# Shaping a nanobody against rhamnose mutarotase

The surface this nanobody covers is a patchwork of strands, helices and loops on rhamnose mutarotase from Pleosporales. It offers a mixture of hydrophobic side chains, charged groups and exposed backbone. All the structures and binding outcomes described here come from computation, and none has been measured.

Target sequence: MSSKGLWQPKQPDSASMNKTNQGPRRIGQWLYLRPEKIEEYKKCHAAVWPEVLAQIADSNVKDYSIFLSMHPRPTLFASFKYVGHKFDEDMARMAANPKVQEWWRMTDGMQESPVDGAVGSASGPGWWGQTEEVFYVE

Starting nanobody: QVQLVESGGALVQPGGSLRLSCAASGFTVSDNDMRWYRQAPGKEREWVAGMYLIGGGTSYEDSVKGRFTISRDDARNTVYLQMNSLKPEDTAVYYCNVQIGKQYWGQGTQVTVSS

Predicted starting complex, target first:
């Protein structure tokens, strides 16, 4: 440490020159949960469809958690860690899965988006709001 | 500080083309959903196009689909809106947008399509 004098940044590896595709990436998202849908939401997430779970695993997504905060209004916070090498391709393949699309159509009906003009996860300006990562330690 | 600066707005003839740019600072465009909105005189701001982190690439409002293309240049931390086959009803101030906890907007760039 003292022998170096200065911190040196890690050089990009030769396998990827596009930082957006190379993991690890940590993603945080949020939106509102309709109060009357809280129990239904918890119930379906206690038994997520096997095809959806398989796609999440096949997409290099790790540590996927969804948290519910009740105050001041029911709000969902999701986080996950992407550990693959082709983020754009992995996310596109997940979004193209018909079972994932069916799952998202169901959950859209339980949620309310903070995105201006949102109409659902399948079309329009998007659905989940994003967050700023303000702290991380490995 | 999150900042978005739009540029490239101009007066163009119907059928013409224009490319808008959104230079971003204070965050990385490839880590976030990026969106274009527009506001015509006397109308509410409406979504035009988006580029999404999760869920597959890009999406467009029906009236611009096939004519407008959103893209990004990660090295320049910049988002683009390529606008082809422009029509008088595309006349508006165009805004770049990111939502990171709260909404951030640029100051807009004026696009005017008239003969």
């Amino acid at each position: 440490m003292s022998s170096k004098g200065l911190w040196q940044p890690k050089q990009p590896d030769s396998a990827s020159m596009n930082k957006t595709n190379q993991g690890p990436r940590r993603i945080g998202q949020w939106l509102y949960l309709r109060p009357e849908k809280i129990e239904e939401y918890k119930k379906c997430h206690a038994a997520v469809w096997p095809e959806v779970l398989a796609q999440i695993a096949d997409s290099n997504v790790k540590d996927y958690s969804i948290f519910l905060s009740m105050h001041p209004r029911p709000t969902l916070f999701a986080s996950f860690k992407y550990v693959g090498h082709k983020f754009d391709e992995d996310m596109a393949r997940m979004a193209a899965n018909p079972k994932v699309q069916e799952w998202w159509r169901m959950t859209d009906g339980m949620q309310e988006s903070p995105v201006d003009g949102a109409v659902g996860s399948a079309s329009g300006p998007g659905w989940w709001g994003q967050t700023e990562e303000v702290f991380y330690v490995e | 500080q999150v900042q978005l600066v739009e540029s490239g707005g101009a007066l163009v003839q119907p059928g013409g083309s224009l490319r808008l740019s959104c230079a971003a600072s204070g965050f990385t465009v490839s880590d976030n959903d990026m969106r274009w909105y527009r506001q015509a005189p006397g109308k509410e701001r409406e979504w035009v196009a988006g580029m999404y982190l999760i869920g597959g690439g890009t999406s467009y409002e029906d009236s611009v689909k096939g004519r407008f293309t959103i893209s990004r240049d990660d090295a320049r931390n910049t988002v683009y809106l390529q606008m082809n086959s422009l029509k008088p009803e595309d006349t508006a101030v165009y805004y770049c947008n990111v939502q990171i906890g709260k909404q951030y907007w640029g100051q807009g760039t004026q696009v005017t399509v008239s003969s």

Numbering runs sequentially along each chain, not by an antibody scheme. In the binder's first recognition loop, CDR1, Asp31 forms a salt bridge with target Arg25, Asp33 meets target Gln130, and Arg35 lies against target Val115 and Pro125. CDR2 reaches the target's Phe80, Phe87, Met91, Gly124 and Pro125, while CDR3 follows target Gly129 through Glu132. From the binder's framework, Tyr37 contacts target Asp116, and Trp47 covers target Gly124 and Pro125.

Each variant is built on the running best, initially the starting nanobody, and compared with it. All mutations are in the binder.

## 1. Aspartate 33 to proline

What happens when aspartate 33 in CDR1 becomes proline? The variant comes out far behind in the prediction and is dropped. Asp33 rests against target Gln130 and hydrogen-bonds to it through its own backbone, whereas the proline variant cannot be placed reliably on the target. Proline removes the acidic side chain and the backbone NH while restricting the loop, and any of these changes could matter.

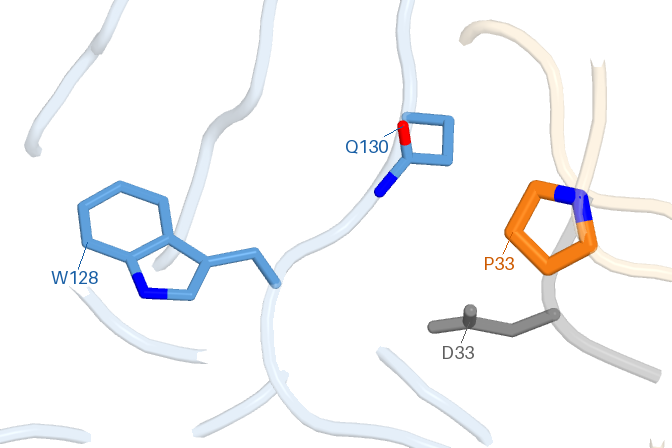
Aspartate 33 to proline, with the old side chain in gray, the new one in orange, and target Trp128 and Gln130 in blue. In every panel, a dashed line is a polar contact in that particular model; the text follows the consensus of the predictions, so the two can differ.

## 2. Serine 59 to glutamate

How does CDR2 respond to glutamate in place of serine 59? The mutation is predicted to weaken binding, so serine stays. Ser59 only grazes target Gly124, and glutamate makes similarly faint contact with target Ala122 and Gly124. These contacts do not explain the loss.

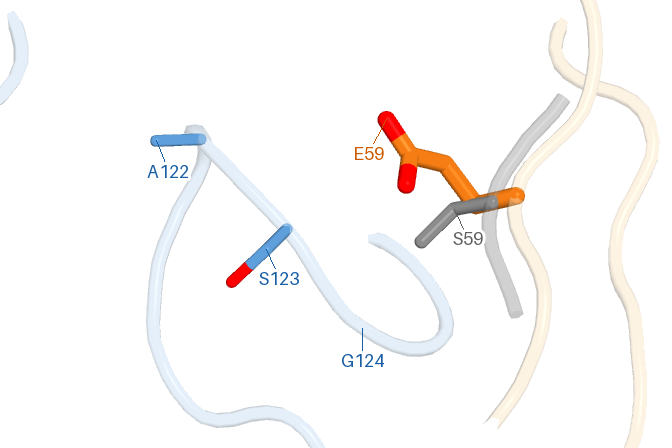
Serine 59 to glutamate, beside target Ala122, Ser123 and Gly124.

## 3. Leucine 53 to lysine

What does changing leucine 53 to lysine do in CDR2? The predicted effect is strongly negative, and leucine is retained. Leu53 lies against the ring of target Phe87, but with lysine no dependable complex emerges. A likely reason is that a charged group is costly to pull out of water onto this hydrophobic patch.

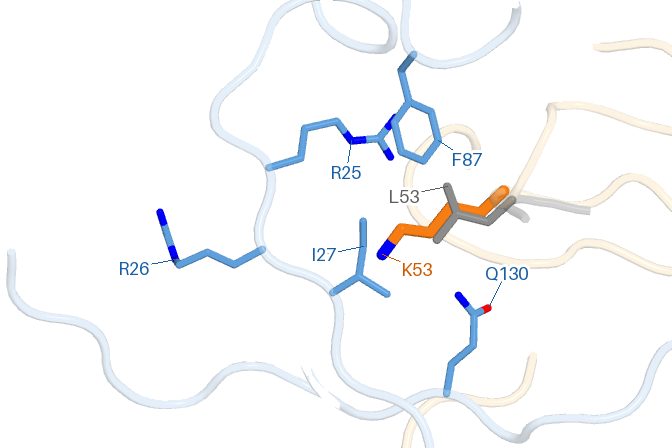
Leucine 53 to lysine, overlaid on the earlier design's pose, near target Arg25, Ile27 and Phe87.

## 4. Asparagine 32 to threonine

Does it matter if asparagine 32 in CDR1 becomes threonine? The variant comes out about level in the prediction and is not adopted. The binder moves on the target, yet either small polar residue merely brushes target Gln130, which suggests that little is gained or given up.

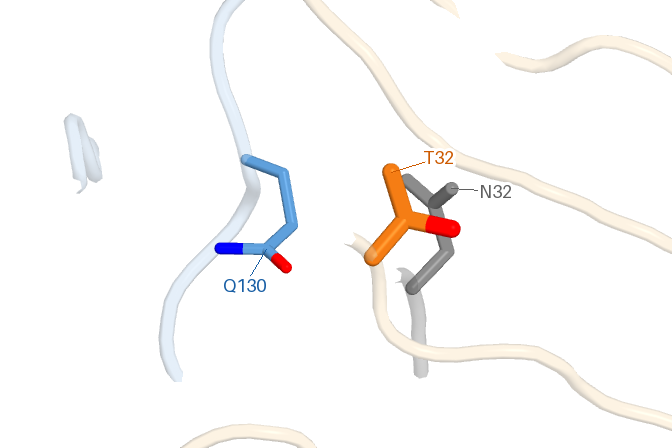
Asparagine 32 to threonine, next to target Gln130.

## 5. Isoleucine 54 to lysine

How does lysine fare in place of isoleucine 54 in CDR2? It is predicted to diminish binding sharply and is discarded. Ile54 nestles against target Phe80 and Met91, while the lysine variant finds no convincing placement. Those nonpolar side chains probably suit the branched hydrocarbon of isoleucine and offer little compensation for burying a charge.

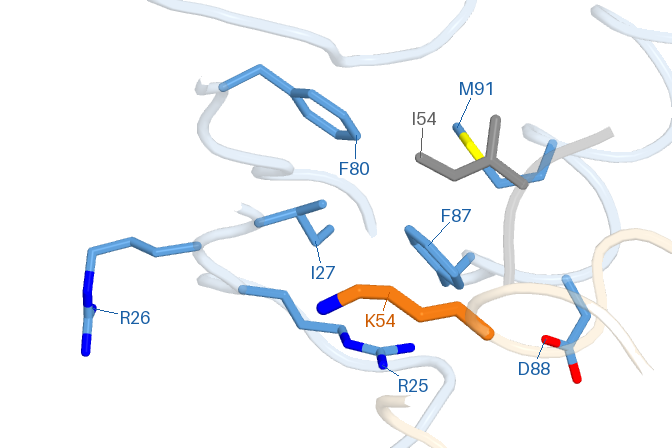
Isoleucine 54 to lysine, overlaid on the earlier design's pose, with target Phe80, Phe87 and Met91.

## 6. Aspartate 33 to glutamate, arginine 35 to lysine, leucine 53 to arginine

What if CDR1 takes glutamate at 33 and lysine at 35, while CDR2 takes arginine at 53? The combination comes out behind in the prediction, and none of it is kept. Glu33 loses the hold that aspartate has on target Gln130. Lys35 preserves the contact and hydrogen bond with target Pro125 but gives up target Val115, and Arg53 leaves target Phe87 to skim target Pro24, Ile27 and Gln130.

The binder also repositions: its Tyr52 lets go of target Gly124 and Pro125, and its Gly57 backbone gains a hydrogen bond to target Asp88. The setback cannot be assigned to any one mutation.

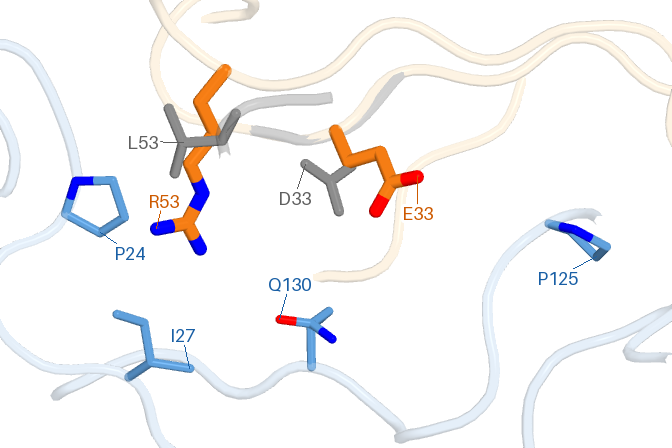
Leucine 53 to arginine and aspartate 33 to glutamate, with the old binder overlaid on the new pose, near target Pro24, Ile27, Pro125 and Gln130.

## 7. Aspartate 33 to tyrosine

What follows when aspartate 33 becomes an aromatic tyrosine? Binding is predicted to weaken greatly, so aspartate remains. The model no longer settles on a credible complex in which to look for the original contacts with target Gln130. The site may depend on the particular size and chemistry of aspartate, which a bulky ring cannot reproduce.

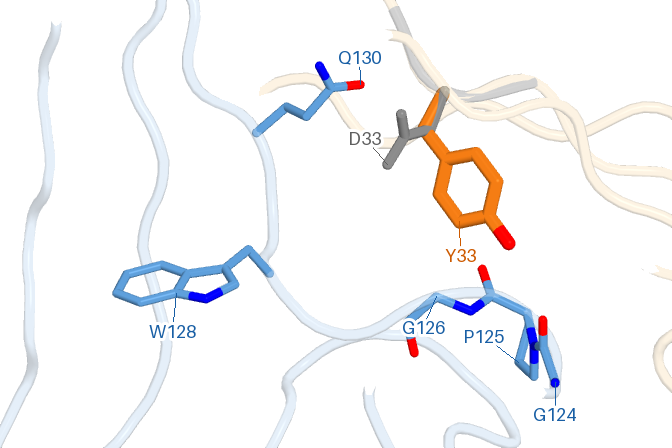
Aspartate 33 to tyrosine, overlaid on the earlier design's pose, near target Pro125, Trp128 and Gln130.

## 8. Isoleucine 54 to alanine

How does shortening isoleucine 54 to alanine affect the design? The variant falls far behind in the prediction and is set aside. Its position on the target becomes uncertain once the side chain that reaches target Phe80 and Met91 is trimmed. Since alanine adds no charge, this result and the lysine result together suggest a need for hydrophobic bulk.

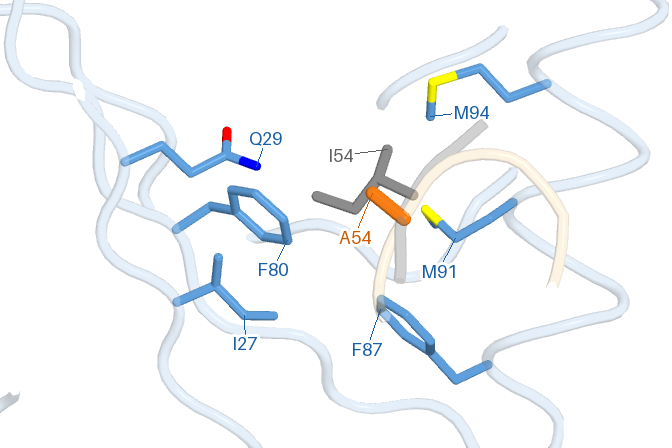
Isoleucine 54 to alanine, among target Ile27, Phe80, Phe87 and Met91.

## 9. Serine 30 to glutamine

What comes of lengthening serine 30 to glutamine in CDR1? The predicted effect is roughly neutral, leaving the running best unchanged. Ser30 has only glancing contact with target Thr20 and Arg25, and glutamine finds no lasting partner, so there appears to be little to lose.

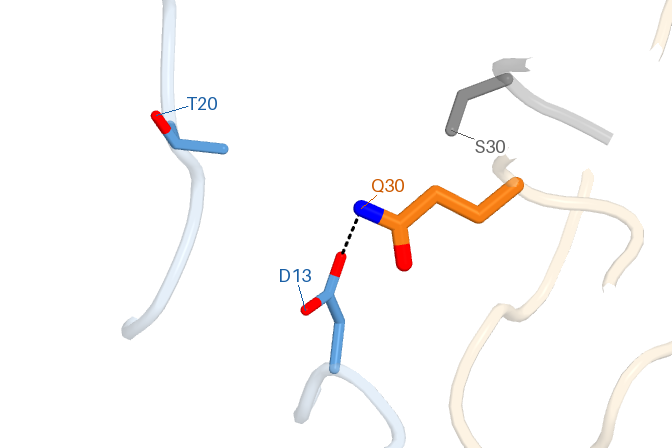
Serine 30 to glutamine, with target Asp13 and Thr20.

## 10. Serine 30 to proline

And if serine 30 becomes proline instead? This mutation is predicted to strengthen binding, and the variant becomes the running best. The binder resettles with Pro30 against target Thr20 and the proline's backbone hydrogen-bonded to target Arg25. The ring may supply a compact contact surface while holding the loop in a suitable shape.

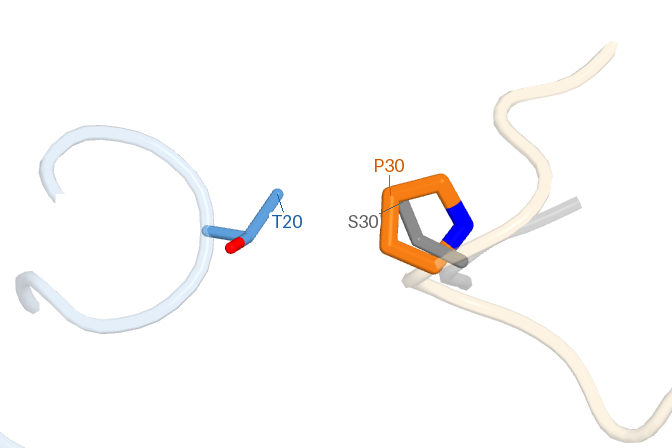
Serine 30 to proline, beside target Thr20.

## 11. Proline 30 to serine, aspartate 33 to asparagine, glycine 57 to alanine

What results from returning to serine at 30, with asparagine at 33 and alanine at 57 in CDR2? The predicted effect is strongly negative, so the Pro30 design stays. In that design, Pro30 engages target Thr20 and Arg25, Asp33 engages target Gln130, and Gly57 has no regular partner. The variant has no trustworthy bound arrangement. Serine 30 is tolerated in the starting nanobody, which suggests that the other mutations play a part, but their effects cannot be separated.

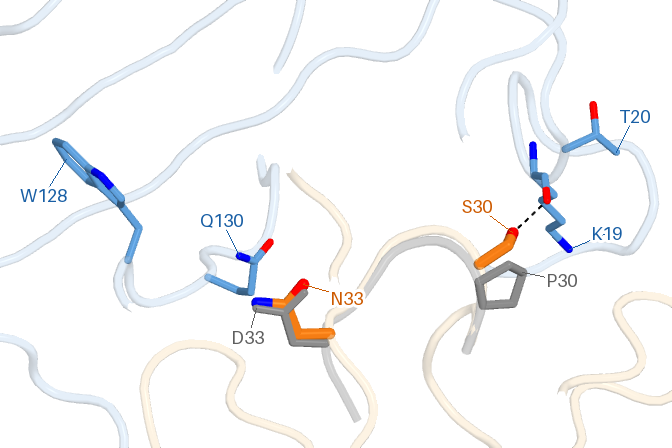
Proline 30 to serine and aspartate 33 to asparagine, with target Lys19, Thr20, Trp128 and Gln130.

## 12. Isoleucine 100 to alanine

How does CDR3 respond when isoleucine 100 becomes alanine? The mutation is predicted to diminish binding and is not kept. Ile100 lies along target Thr131 and Glu132, whereas alanine makes no consistent contact, presumably because it is too short. The binder also moves, losing the contact of its Pro30 with target Thr20 and the hydrogen bond from its Tyr52 to target Gly124.

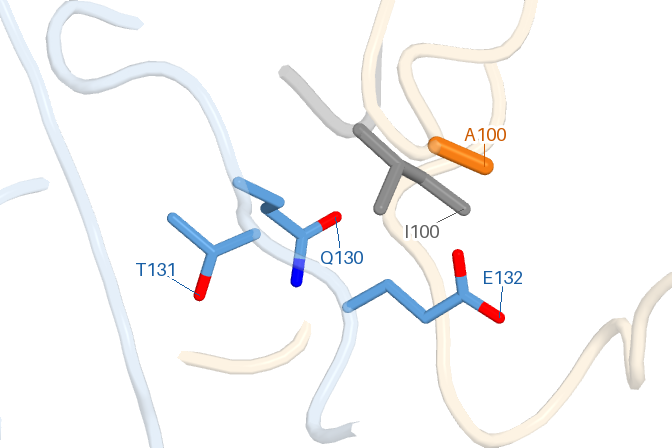
Isoleucine 100 to alanine, alongside target Gln130, Thr131 and Glu132.

## 13. Glutamine 99 to leucine

What does leucine do in place of glutamine 99 in CDR3? The variant comes out ahead in the prediction, and Leu99 joins Pro30 in the running best. Before the change, Gln99 contacts target Trp30 and Gly129 and hydrogen-bonds to the backbone of target Gln130. Leucine sits against target Pro114, Val115 and Gly129, with a backbone-to-backbone hydrogen bond to Gln130. A nonpolar side chain plausibly matches these surroundings better, while the main chain handles the hydrogen bonding.

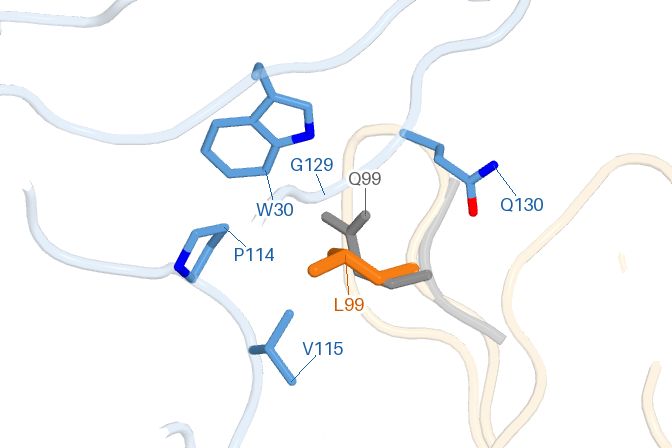
Glutamine 99 to leucine, among target Trp30, Pro114, Val115, Gly129 and Gln130.

## 14. Leucine 53 to glutamate, glycine 56 to isoleucine, glutamine 103 to leucine

How do glutamate at 53 and isoleucine at 56 in CDR2 combine with leucine at 103 in CDR3? Together they are predicted to weaken binding severely, and all are dropped. In the running best, Leu53 meets target Ile27 and Phe87, Gly56 skims target Asp88, Met91 and Ala92, and Gln103 hydrogen-bonds to the backbone of target Pro114. The variant cannot be positioned with any assurance. Trouble from a charge at 53 would fit the lysine and arginine variants, though the other mutations may contribute.

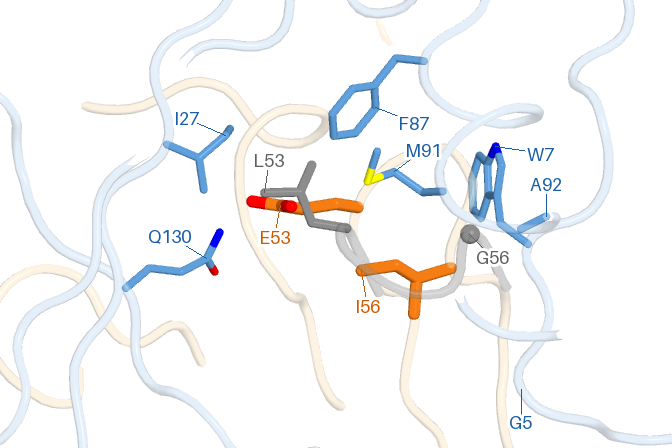
Leucine 53 to glutamate and glycine 56 to isoleucine, overlaid on the earlier design's pose, near target Ile27, Phe87, Met91 and Ala92.

## 15. Asparagine 32 to tyrosine, tyrosine 52 to asparagine, glutamine 103 to serine

What happens with tyrosine at 32 in CDR1, asparagine at 52 in CDR2 and serine at 103 in CDR3? The set is predicted to boost binding, and all three enter the running best. Tyr32 keeps the contact with target Gln130 and adds a hydrogen bond to the backbone of target Thr131. Asn52 gives up the tyrosine's hydrogen bonds to target Gly124 and Pro125 and only brushes that loop, while Ser103 loses the bond to target Pro114.

Elsewhere, binder Ile54 trades target Met91 for Trp104. The gains apparently outweigh the losses, but no mutation can be credited alone.

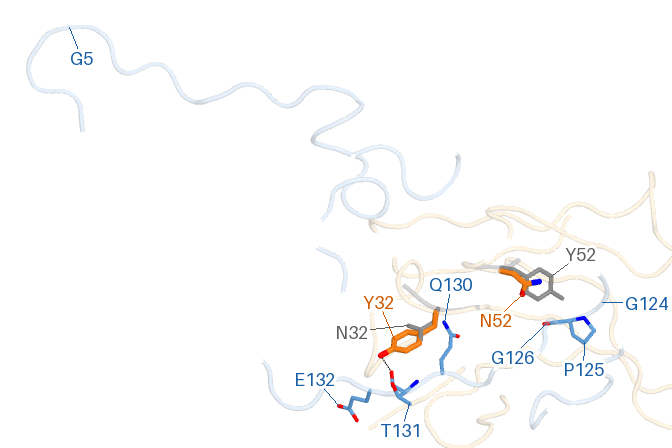
Tyrosine 52 to asparagine and asparagine 32 to tyrosine, with target Gly124, Pro125, Gln130 and Thr131.

## 16. Leucine 99 to arginine

How does arginine compare with leucine at 99? It comes out far behind in the prediction, so leucine stays. Leu99 now fits against target Trp30, Pro114, Val115 and Gly129 and pairs with the backbone of target Gln130. Arginine keeps only Pro114, adding a hydrogen bond to its backbone. Binder Asn52 gains a bond to target Gly124, but binder Pro30 and Asp31 lose their interactions with the target's Thr20 and Arg25 patch. A long, charged side chain seems poorly suited to the largely nonpolar site around position 99.

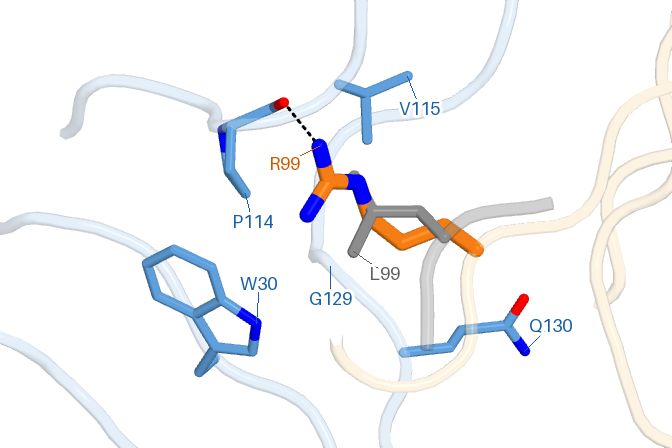
Leucine 99 to arginine, among target Trp30, Pro114, Val115, Gly129 and Gln130.

## 17. Aspartate 33 to glycine

What if aspartate 33 becomes glycine, which has no side chain? The predicted effect is large and negative, and aspartate is retained. The backbone hydrogen bond to target Gln130 survives, but the close fit against that residue is lost. Binder Asp31 exchanges its salt bridge with target Arg25 for a backbone hydrogen bond, and binder Pro30 and Tyr32 lose their bonds to target Arg25 and Thr131, respectively. Asp33 may therefore help organize CDR1 as a whole, which would fit the other replacements tried here.

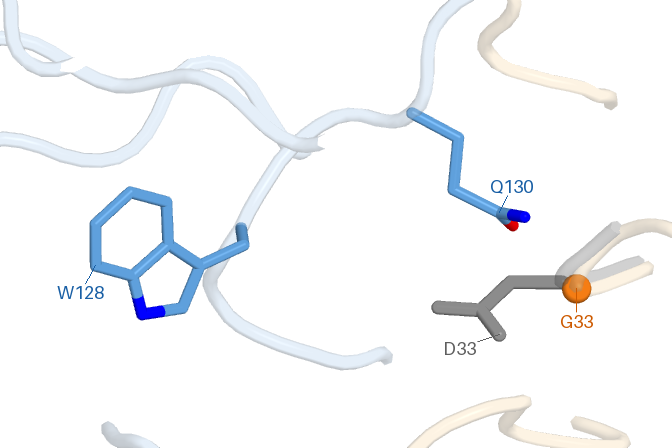
Aspartate 33 to glycine, beside target Trp128 and Gln130.

## 18. Glycine 56 to leucine, serine 59 to aspartate, leucine 99 to arginine

How does arginine at 99 fare alongside leucine at 56 and aspartate at 59 in CDR2? The combination is predicted to diminish binding greatly and is not adopted. Leu56 replaces glycine's faint contacts with a firmer one on target Ala95, and Asp59 keeps the hydrogen bond that serine now makes to the backbone of target Gly124. Arg99 contacts target Pro114 and Gly129 but loses target Trp30, Val115 and the backbone pairing with Gln130.

As the binder reorients, its Asn52 bonds to target Gly124, its Ile54 regains target Met91, and its Ile100 loses target Thr131. Arginine 99 is the likeliest cause of the decline, given its effect alone.

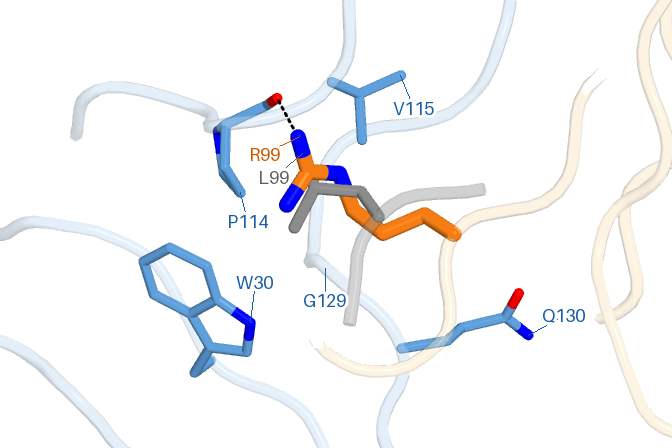
Leucine 99 to arginine, with target Trp30, Pro114, Val115, Gly129 and Gln130.

## What this target wants from a binder

The overall best is variant 15, which comes out far ahead of the starting nanobody in the prediction and has a confidently modelled interface. It carries serine 30 to proline, asparagine 32 to tyrosine, tyrosine 52 to asparagine, glutamine 99 to leucine and glutamine 103 to serine.

Final nanobody: QVQLVESGGALVQPGGSLRLSCAASGFTVPDYDMRWYRQAPGKEREWVAGMNLIGGGTSYEDSVKGRFTISRDDARNTVYLQMNSLKPEDTAVYYCNVLIGKSYWGQGTQVTVSS

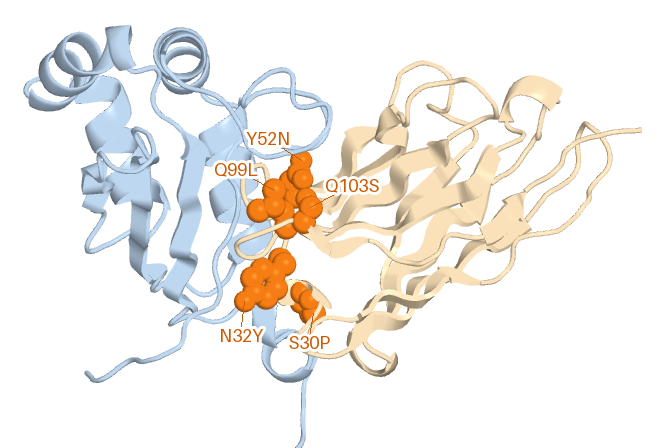
The whole final complex, with the target in pale blue, the binder in pale orange, and side chains that differ from the start as orange spheres.

The predictions favor substantial hydrophobic side chains in CDR2 and CDR3: Leu53 against target Phe87, Ile54 against target Phe80 and Trp104, Leu99 among target Trp30, Pro114 and Val115, and Ile100 along target Thr131 and Glu132. Target Gln130 is a hub, hydrogen-bonded by the backbones of binder Asp33, Leu99 and Gly101.

In CDR1, they favor proline at 30 and aspartate at 33, around the salt bridge from Asp31 to target Arg25. Binder Tyr32, Asn52 and Ser103 are supported only as a set. Binder Arg35, Tyr37 and Trp47 contact the target's loops in both the starting and final designs, although none is tested alone.

The predictions argue against charges at binder positions 53, 54 and 99, glutamate at 59, shrinking Ile54 or Ile100, and replacing Asp33. On this surface they favor well-filled nonpolar patches, joined by backbone hydrogen bonds around target Gln130.